# Editing a nanobody against a bacterial TolC family protein

The starting design was a 125-residue nanobody set against a mostly helical surface of a bacterial TolC family protein. All structures and outcomes described here were computed, and none was measured in the lab.

Target sequence, possibly a single domain: MSDVVEVQDTNVSNGDYPTGAFAQSLYRNNRKIRQDRADQIIESAQIHYKRECEDIALNIKQLQREQDNMLDLSPTDARSLVLASDFNAKEYTEKDIAIGVKIRNLQIKLDIAQKRYESLFGETLNL

Starting nanobody: QVQLVESGGGVVQPGRSLRLSCAASGSTSNFVQMGWYRQAPGKQRELVASILSYSGSANYADSVKGRFTISRDNSKNTMYLQMNSLKPEDTAVYYCYADSIKLRRGLYFSSSDYWGQGTQVTVSS

A model of the two together, with the target as the first chain:
């Protein structure tokens, strides 16, 4: 049984009706192109979900830094700030709580995003 | 404890290239981001480049775009800064940094900043 008949590429002269070997070559090329496109789409989606997790994690870190900076003074500087006649304890407390609520909400979003990534791609993002 | 060790600094002429390396050792903690800061005499420390550990997305200061390239080793915990077309204004101490972010009980979060000791880059004619 002749498994494959090698046909010269010159058999492409008709252009409209490829021969058997030429048609098989076109079929393999098209299948590979479709597979390559699907792989690129999946890879791009995977990078997108990784980026989402990274962005949320970095946003949490930025908010924590802002919250720490509200209190991260030397003992002398912090005492002078709190004892100043124009210090507003209510405003300070309201900002501290507001940042804390944002951080909590982002922590929940990060947990959800990490679990979704793990479910979709079968691997763990160790953040 | 995590330690970051820079190498590759030196003295070069304008227009030449250097490659900085940052090796992380110690803890098995994963970093979400690594990058480079620099500080010239009499100036504030400024971000040069950063790279996200999982997506590979990189960010650059405007003053170095197109000249500097940040990358990470596939084995992780080692990153590089390729500095091409160096200018005298690139003269500074370059610091490696890394951000570690960890969940506590799935929802809670802790984070740590790690800094290297710095490596001097001098660009002079």
């Amino acid at each position: 049984m002749s498994d494959v008949v090698e046909v010269q590429d010159t058999n492409v002269s008709n252009g409209d009706y490829p021969t058997g070997a030429f048609a098989q070559s076109l079929y393999r090329n098209n299948r590979k192109i479709r597979q390559d496109r699907a792989d690129q789409i999946i890879e791009s989606a995977q990078i997108h979900y990784k980026r989402e997790c990274e962005d949320i994690a970095l946003n949490i870190k930025q908010l924590q830094r802002e919250q720490d900076n509200m209190l991260d003074l030397s003992p002398t500087d912090a005492r002078s700030l709190v004892l100043a006649s124009d210090f507003n304890a209510k405003e300070y407390t309201e900002k501290d709580i507001a940042i804390g609520v944002k951080i909590r909400n982002l922590q929940i979003k990060l947990d959800i995003a990490q679990k979704r990534y793990e479910s979709l791609f079968g691997e763990t993002l160790n953040l | 404890q995590v330690q970051l060790v820079e190498s590759g600094g030196g003295v070069v002429q304008p227009g030449r290239s250097l490659r900085l390396s940052c090796a992380a050792s110690g803890s098995t903690s994963n970093f979400v981001q690594m990058g480079w800061y620099r500080q010239a005499p009499g100036k504030q420390r400024e971000l040069v480049a950063s790279i996200l550990s999982y997506s590979g997305s990189a960010n650059y200061a405007d003053s170095v775009k197109g000249r500097f390239t940040i990358s990470r080793d596939n084995s992780k915990n080692t990153m590089y800064l390729q500095m091409n077309s160096l200018k005298p204004e690139d003269t500074a101490v370059y610091y490696c940094y890394a951000d570690s972010i960890k969940l506590r009980r799935g929802l809670y979060f802790s984070s740590s900043d790690y800094w290297g000791q710095g490596t001097q880059v001098t660009v002079s004619s």

Residues are numbered sequentially along each chain, without an antibody numbering scheme.

The nanobody's CDR2 loop gathered around the target's K50, R51 and E54, with binder Y54 reaching over to the target's tail, L125 to L127. From CDR1, V32 and Q33 rested on target L58. CDR3 paired D99 and D113 with target K61, while its L103, L107 and F109 extended to a second helical stretch, target Q107 to D111.

A script chose the edits. Each variant was built on, and compared with, the best design up to that point, called the baseline.

## 1. G106N

Binder G106, in CDR3, had no steady contact with the target. With asparagine there, the variant scored below the baseline and could not be placed confidently. No lost contact explains this, though glycine may have allowed a loop shape that asparagine disfavored.

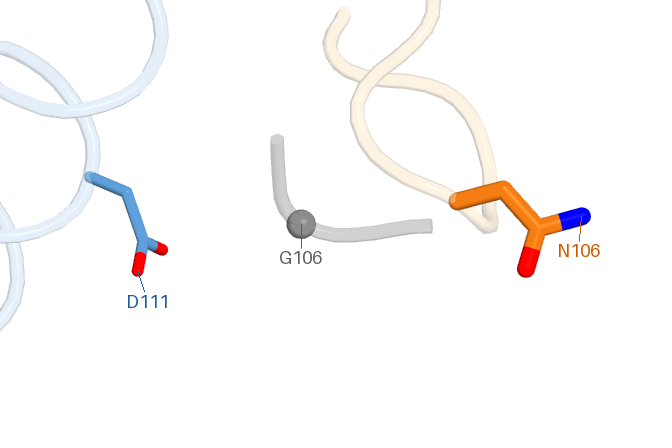
G106N near target D111, overlaid on the earlier pose, with the old residue gray, the new one orange and the target blue. Throughout, dashed lines are the polar contacts of just the one model drawn; some don't hold up in repeat predictions, and the text doesn't count them.

## 2. S55H

In CDR2, binder S55 lay against target R51 and hydrogen-bonded to target E54 through both backbone and side chain. Histidine scored below the baseline, leaving the pose uncertain. A ring was probably too bulky to stand in for the small hydroxyl.

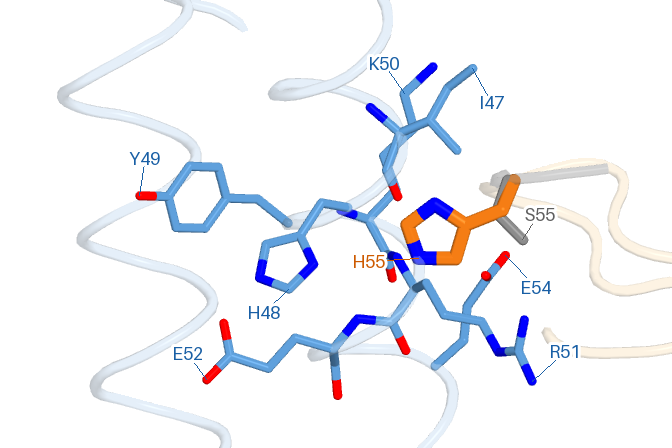
S55H overlaid on the earlier pose, near target K50, R51 and E54.

## 3. S57D

Binder S57, also in CDR2, touched target R51 and hydrogen-bonded to it. The aspartate variant scored below the baseline. It did form a salt bridge with R51, but binder I101 lost contact with target L58. An exposed charge pair may not have repaid the cost of shedding water.

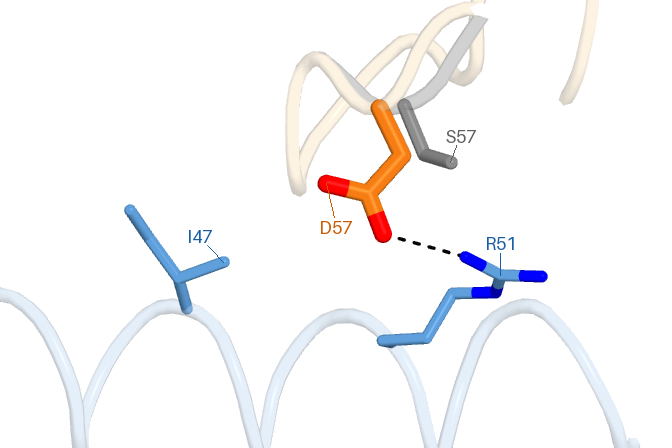
S57D beside target I47 and R51.

## 4. V32S

CDR1's V32 nestled among target E54, L58 and L127. Swapping in serine gave a score far below the baseline and no reliable pose. A small polar side chain was likely a poor cover for those two leucines.

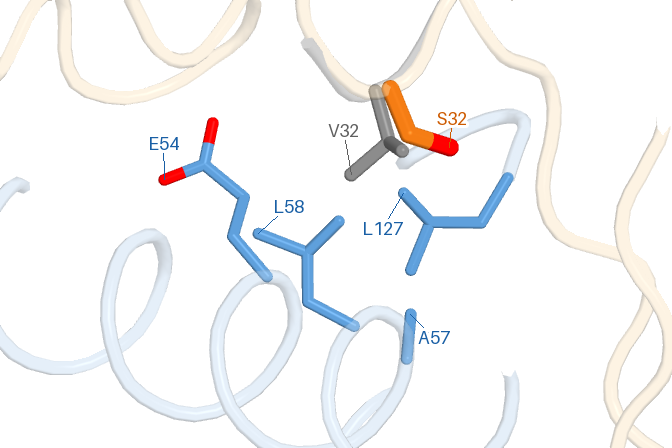
V32S overlaid on the earlier pose, with target E54, A57, L58 and L127.

## 5. L107V

Binder L107 in CDR3 leaned on target I108 and D111. Valine scored about level with the baseline, which was retained. The shorter side chain only grazed target Q107, and binder F109 lost contact with target Q64, suggesting these contacts contributed little.

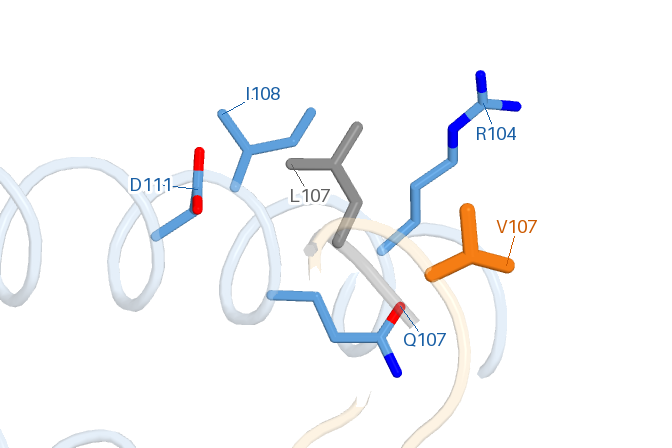
L107V with target Q107, I108 and D111.

## 6. Y54S

Binder Y54 in CDR2 touched target K50, E54, L125 and L127, and hydrogen-bonded to E54 and the backbone of N126. The serine variant scored far below the baseline, with no dependable placement. Removing the ring probably took away a bridge between the target's helix and tail.

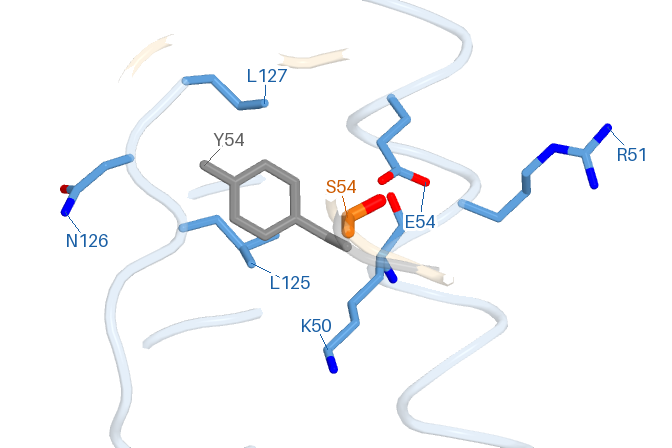
Y54S overlaid on the earlier pose, among target K50, E54 and L125 to L127.

## 7. Y108G

CDR3's Y108 only brushed target Q107. Glycine scored much the same as the baseline and was not kept.

The pose shifted, however. Binder D99 traded its salt bridge from target K61 to R65, binder S100 hydrogen-bonded to K61 through its backbone, and binder R104 paired with target D68. Contacts with target R51 and L58 thinned, so gains and losses may have cancelled.

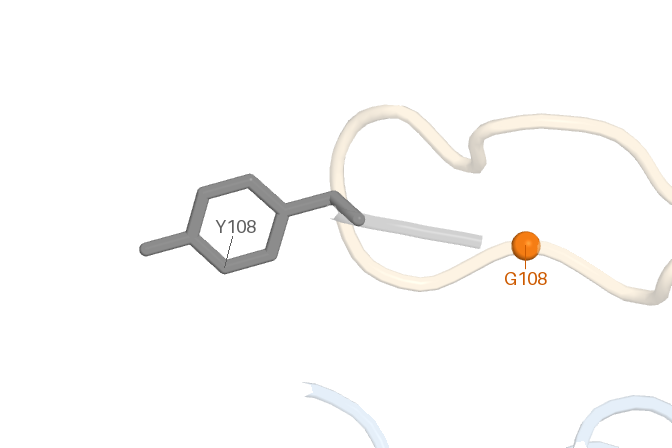
Y108G, with the old binder overlaid on the new pose.

## 8. L52Y and S111F

In CDR2, binder L52 rested on target R51 and E54. In CDR3, S111 touched and hydrogen-bonded to target K61. With both replaced by aromatics, the variant scored above the baseline and took its place.

Y52 kept the old contacts, added target D55 and L58, and hydrogen-bonded to D55. F111 gave up the hydrogen bond but spread across target I60, K61 and Q64. Nearby, binder I101 left target L58 and K61, and F109 moved from target I60 to L110. The rings plausibly covered more of the helix, but neither edit can be credited alone.

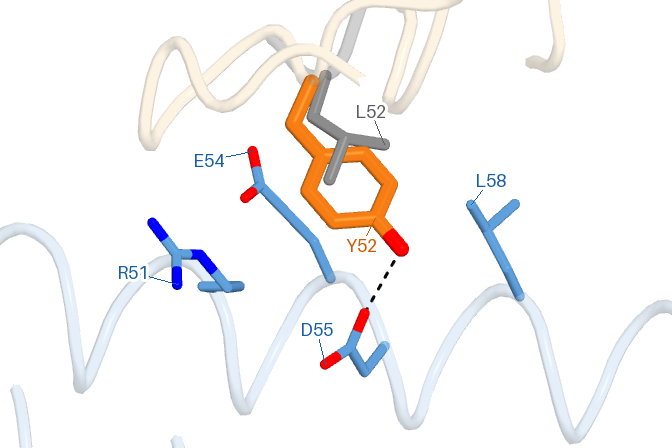
L52Y with target R51, E54, D55 and L58.

## 9. Y54K

Binder Y54 now contacted target K50, E54 and all of L125 to L127, with both hydrogen bonds intact. Lysine scored far below the baseline, and the pose became doubtful. Although it could in principle pair with target E54, it lacked a flat ring and may have been repelled by target K50.

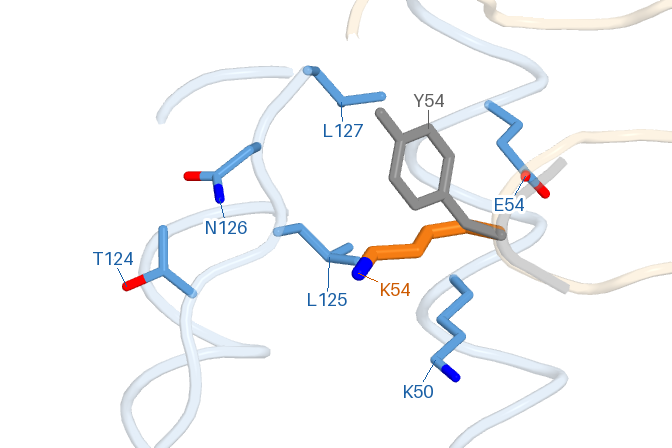
Y54K overlaid on the earlier pose, near target K50, E54 and L125 to L127.

## 10. Y54H

The same tyrosine, spanning the target's helix and tail, was next changed to histidine. This variant scored above the baseline and was carried forward.

H54 held on to target K50, E54 and L125 and to both hydrogen bonds, while no longer lying against N126 or L127. Alongside the serine and lysine results, this suggested the site favored a ring. The contacts did not explain why the smaller ring did better.

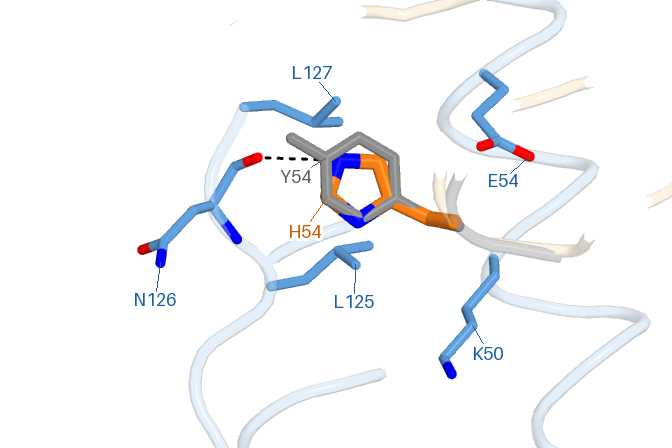
Y54H among target K50, E54 and L125 to L127.

## 11. S57D and Y108L

Binder S57 sat against target R51, and binder Y108 skimmed target Q64 and Q107. Together the edits scored far below the baseline and yielded no trustworthy pose. S57D had already been unfavorable on an earlier baseline, but the leucine's share could not be separated out.

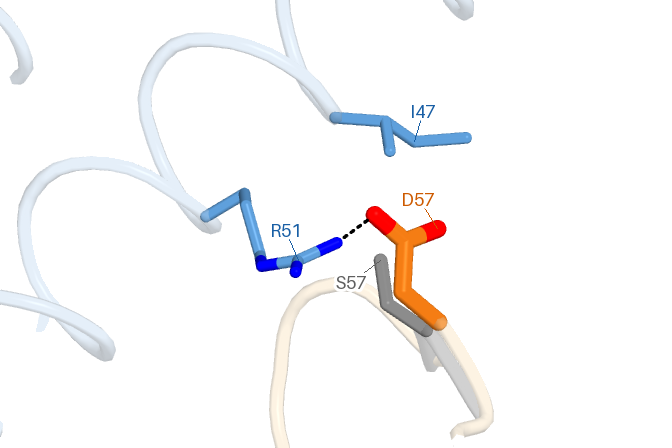
S57D near target I47 and R51.

## 12. Y52R

Binder Y52 covered target R51, E54, D55 and L58, with a hydrogen bond to D55. The score with arginine fell far below the baseline, and no clear pose emerged. Despite the two acids nearby, a positive charge beside target R51 and poorer cover for L58 may have counted against it.

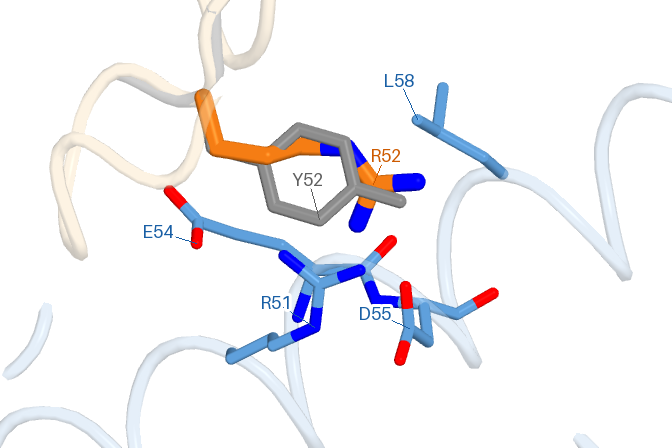
Y52R overlaid on the earlier pose, with target R51, E54, D55 and L58.

## 13. R104Y

In this baseline, CDR3's R104 hydrogen-bonded to target Q114 and the backbone of L127. Tyrosine scored far below the baseline, with the placement unresolved. Arginine's reach and multiple hydrogen-bond donors probably suited the end of the target chain better than a rigid ring did.

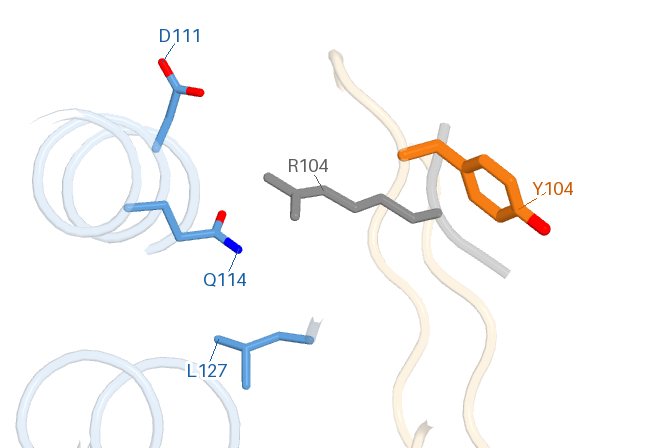
R104Y near target D111, Q114 and L127.

## 14. Q33M and R104Y

This variant changed CDR1's Q33, which touched target L58, along with binder R104, the partner of target Q114 and L127. It scored far below the baseline and lacked a convincing pose. R104Y had done that alone, so little could be learned about methionine.

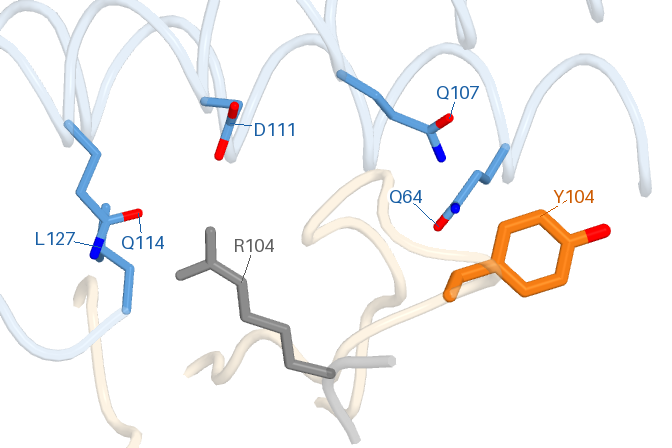
R104Y overlaid on the earlier pose, near target D111, Q114 and L127.

## 15. V32L

Binder V32 now touched target E54 and L58. Leucine scored above the baseline and became part of the next one.

L32 kept both contacts and reached target A57 as well. Elsewhere, binder Y97 gained a hydrogen bond to target K61, while binder D99 drew away from L58. The longer nonpolar side chain likely filled this patch more fully, consistent with serine's poor showing.

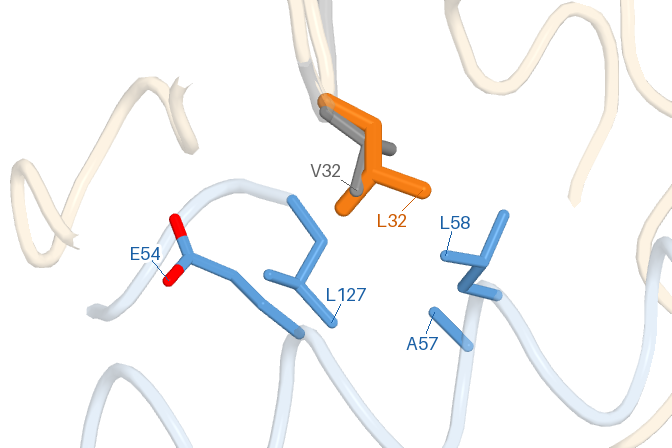
V32L with target E54, A57, L58 and L127.

## 16. Y52F and S57A

These edits each removed a hydroxyl: from binder Y52, which touched target R51, E54, D55 and L58 and hydrogen-bonded to D55, and from binder S57, which lay on R51. The variant scored on a par with the baseline, which stayed.

F52 lost the hydrogen bond and the R51 contact but kept the rest. The new alanine still met R51, and binder N30 gained a hydrogen bond to the backbone of target L127. Neither hydroxyl appeared essential, although compensating changes could have hidden a cost.

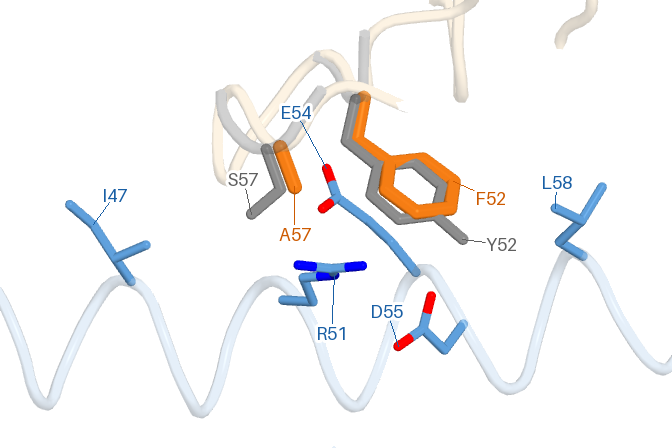
Y52F and S57A with target R51, E54, D55 and L58.

## 17. S57G

Binder S57, still resting on target R51, was changed to glycine. The score was essentially unchanged, and serine was retained. G57 made only faint contact with R51, which picked up a hydrogen bond from binder N59. Position 57 seemed to tolerate small, uncharged residues.

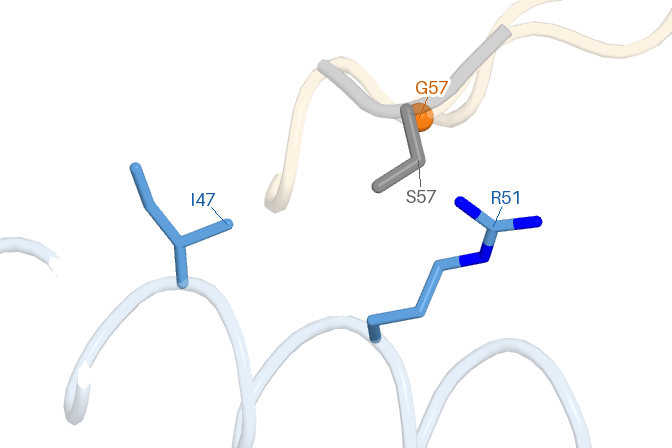
S57G near target I47 and R51.

## The final design

The best design was variant 15, carrying V32L, L52Y, Y54H and S111F. It scored far above the starting nanobody, though its predicted interface was only moderately confident and real binding remains unknown.

Final nanobody: QVQLVESGGGVVQPGRSLRLSCAASGSTSNFLQMGWYRQAPGKQRELVASIYSHSGSANYADSVKGRFTISRDNSKNTMYLQMNSLKPEDTAVYYCYADSIKLRRGLYFSFSDYWGQGTQVTVSS

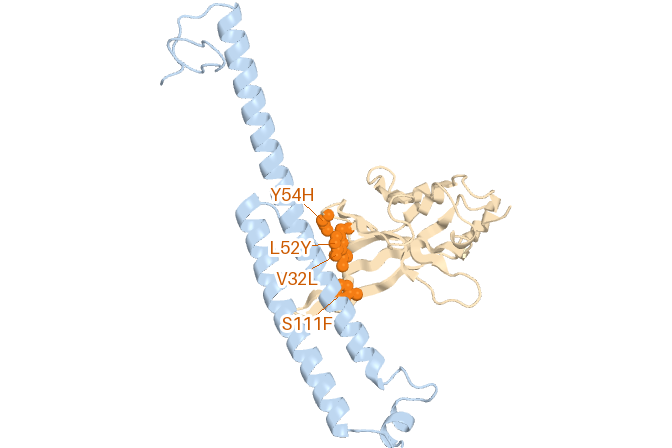
The final complex, with the target pale blue, the binder pale orange and the changed side chains as orange spheres.

## What this target wants from a binder

The predictions favored nonpolar and aromatic cover along the target helix from K50 to K61. At binder position 32, leucine suited the patch around target A57 and L58. Rings at binder 52 and 111, introduced together, covered target R51 to L58 and I60 to K61, and phenylalanine appeared a workable substitute for tyrosine at 52. Position 54 favored a ring between helix and tail, with histidine the best residue tried.

Polar contacts framed that cover. Binder S53, H54 and S55 hydrogen-bonded to target E54, with serine preferred over histidine at 55. Binder Y97, D99 and D113 engaged target K61, and D113 also paired with R65, though those three were never edited. Binder 57 accepted small neutral residues, and shortening L107 to valine or Y108 to glycine made little difference.

The predictions disfavored serine at binder 32 or 54, asparagine at 106, and tyrosine at 104, even though R104 was not among the final design's main contacts. They also argued against adding a charge simply because an opposite one lay nearby: arginine at binder 52, lysine at 54 and aspartate at 57 all scored below their baselines.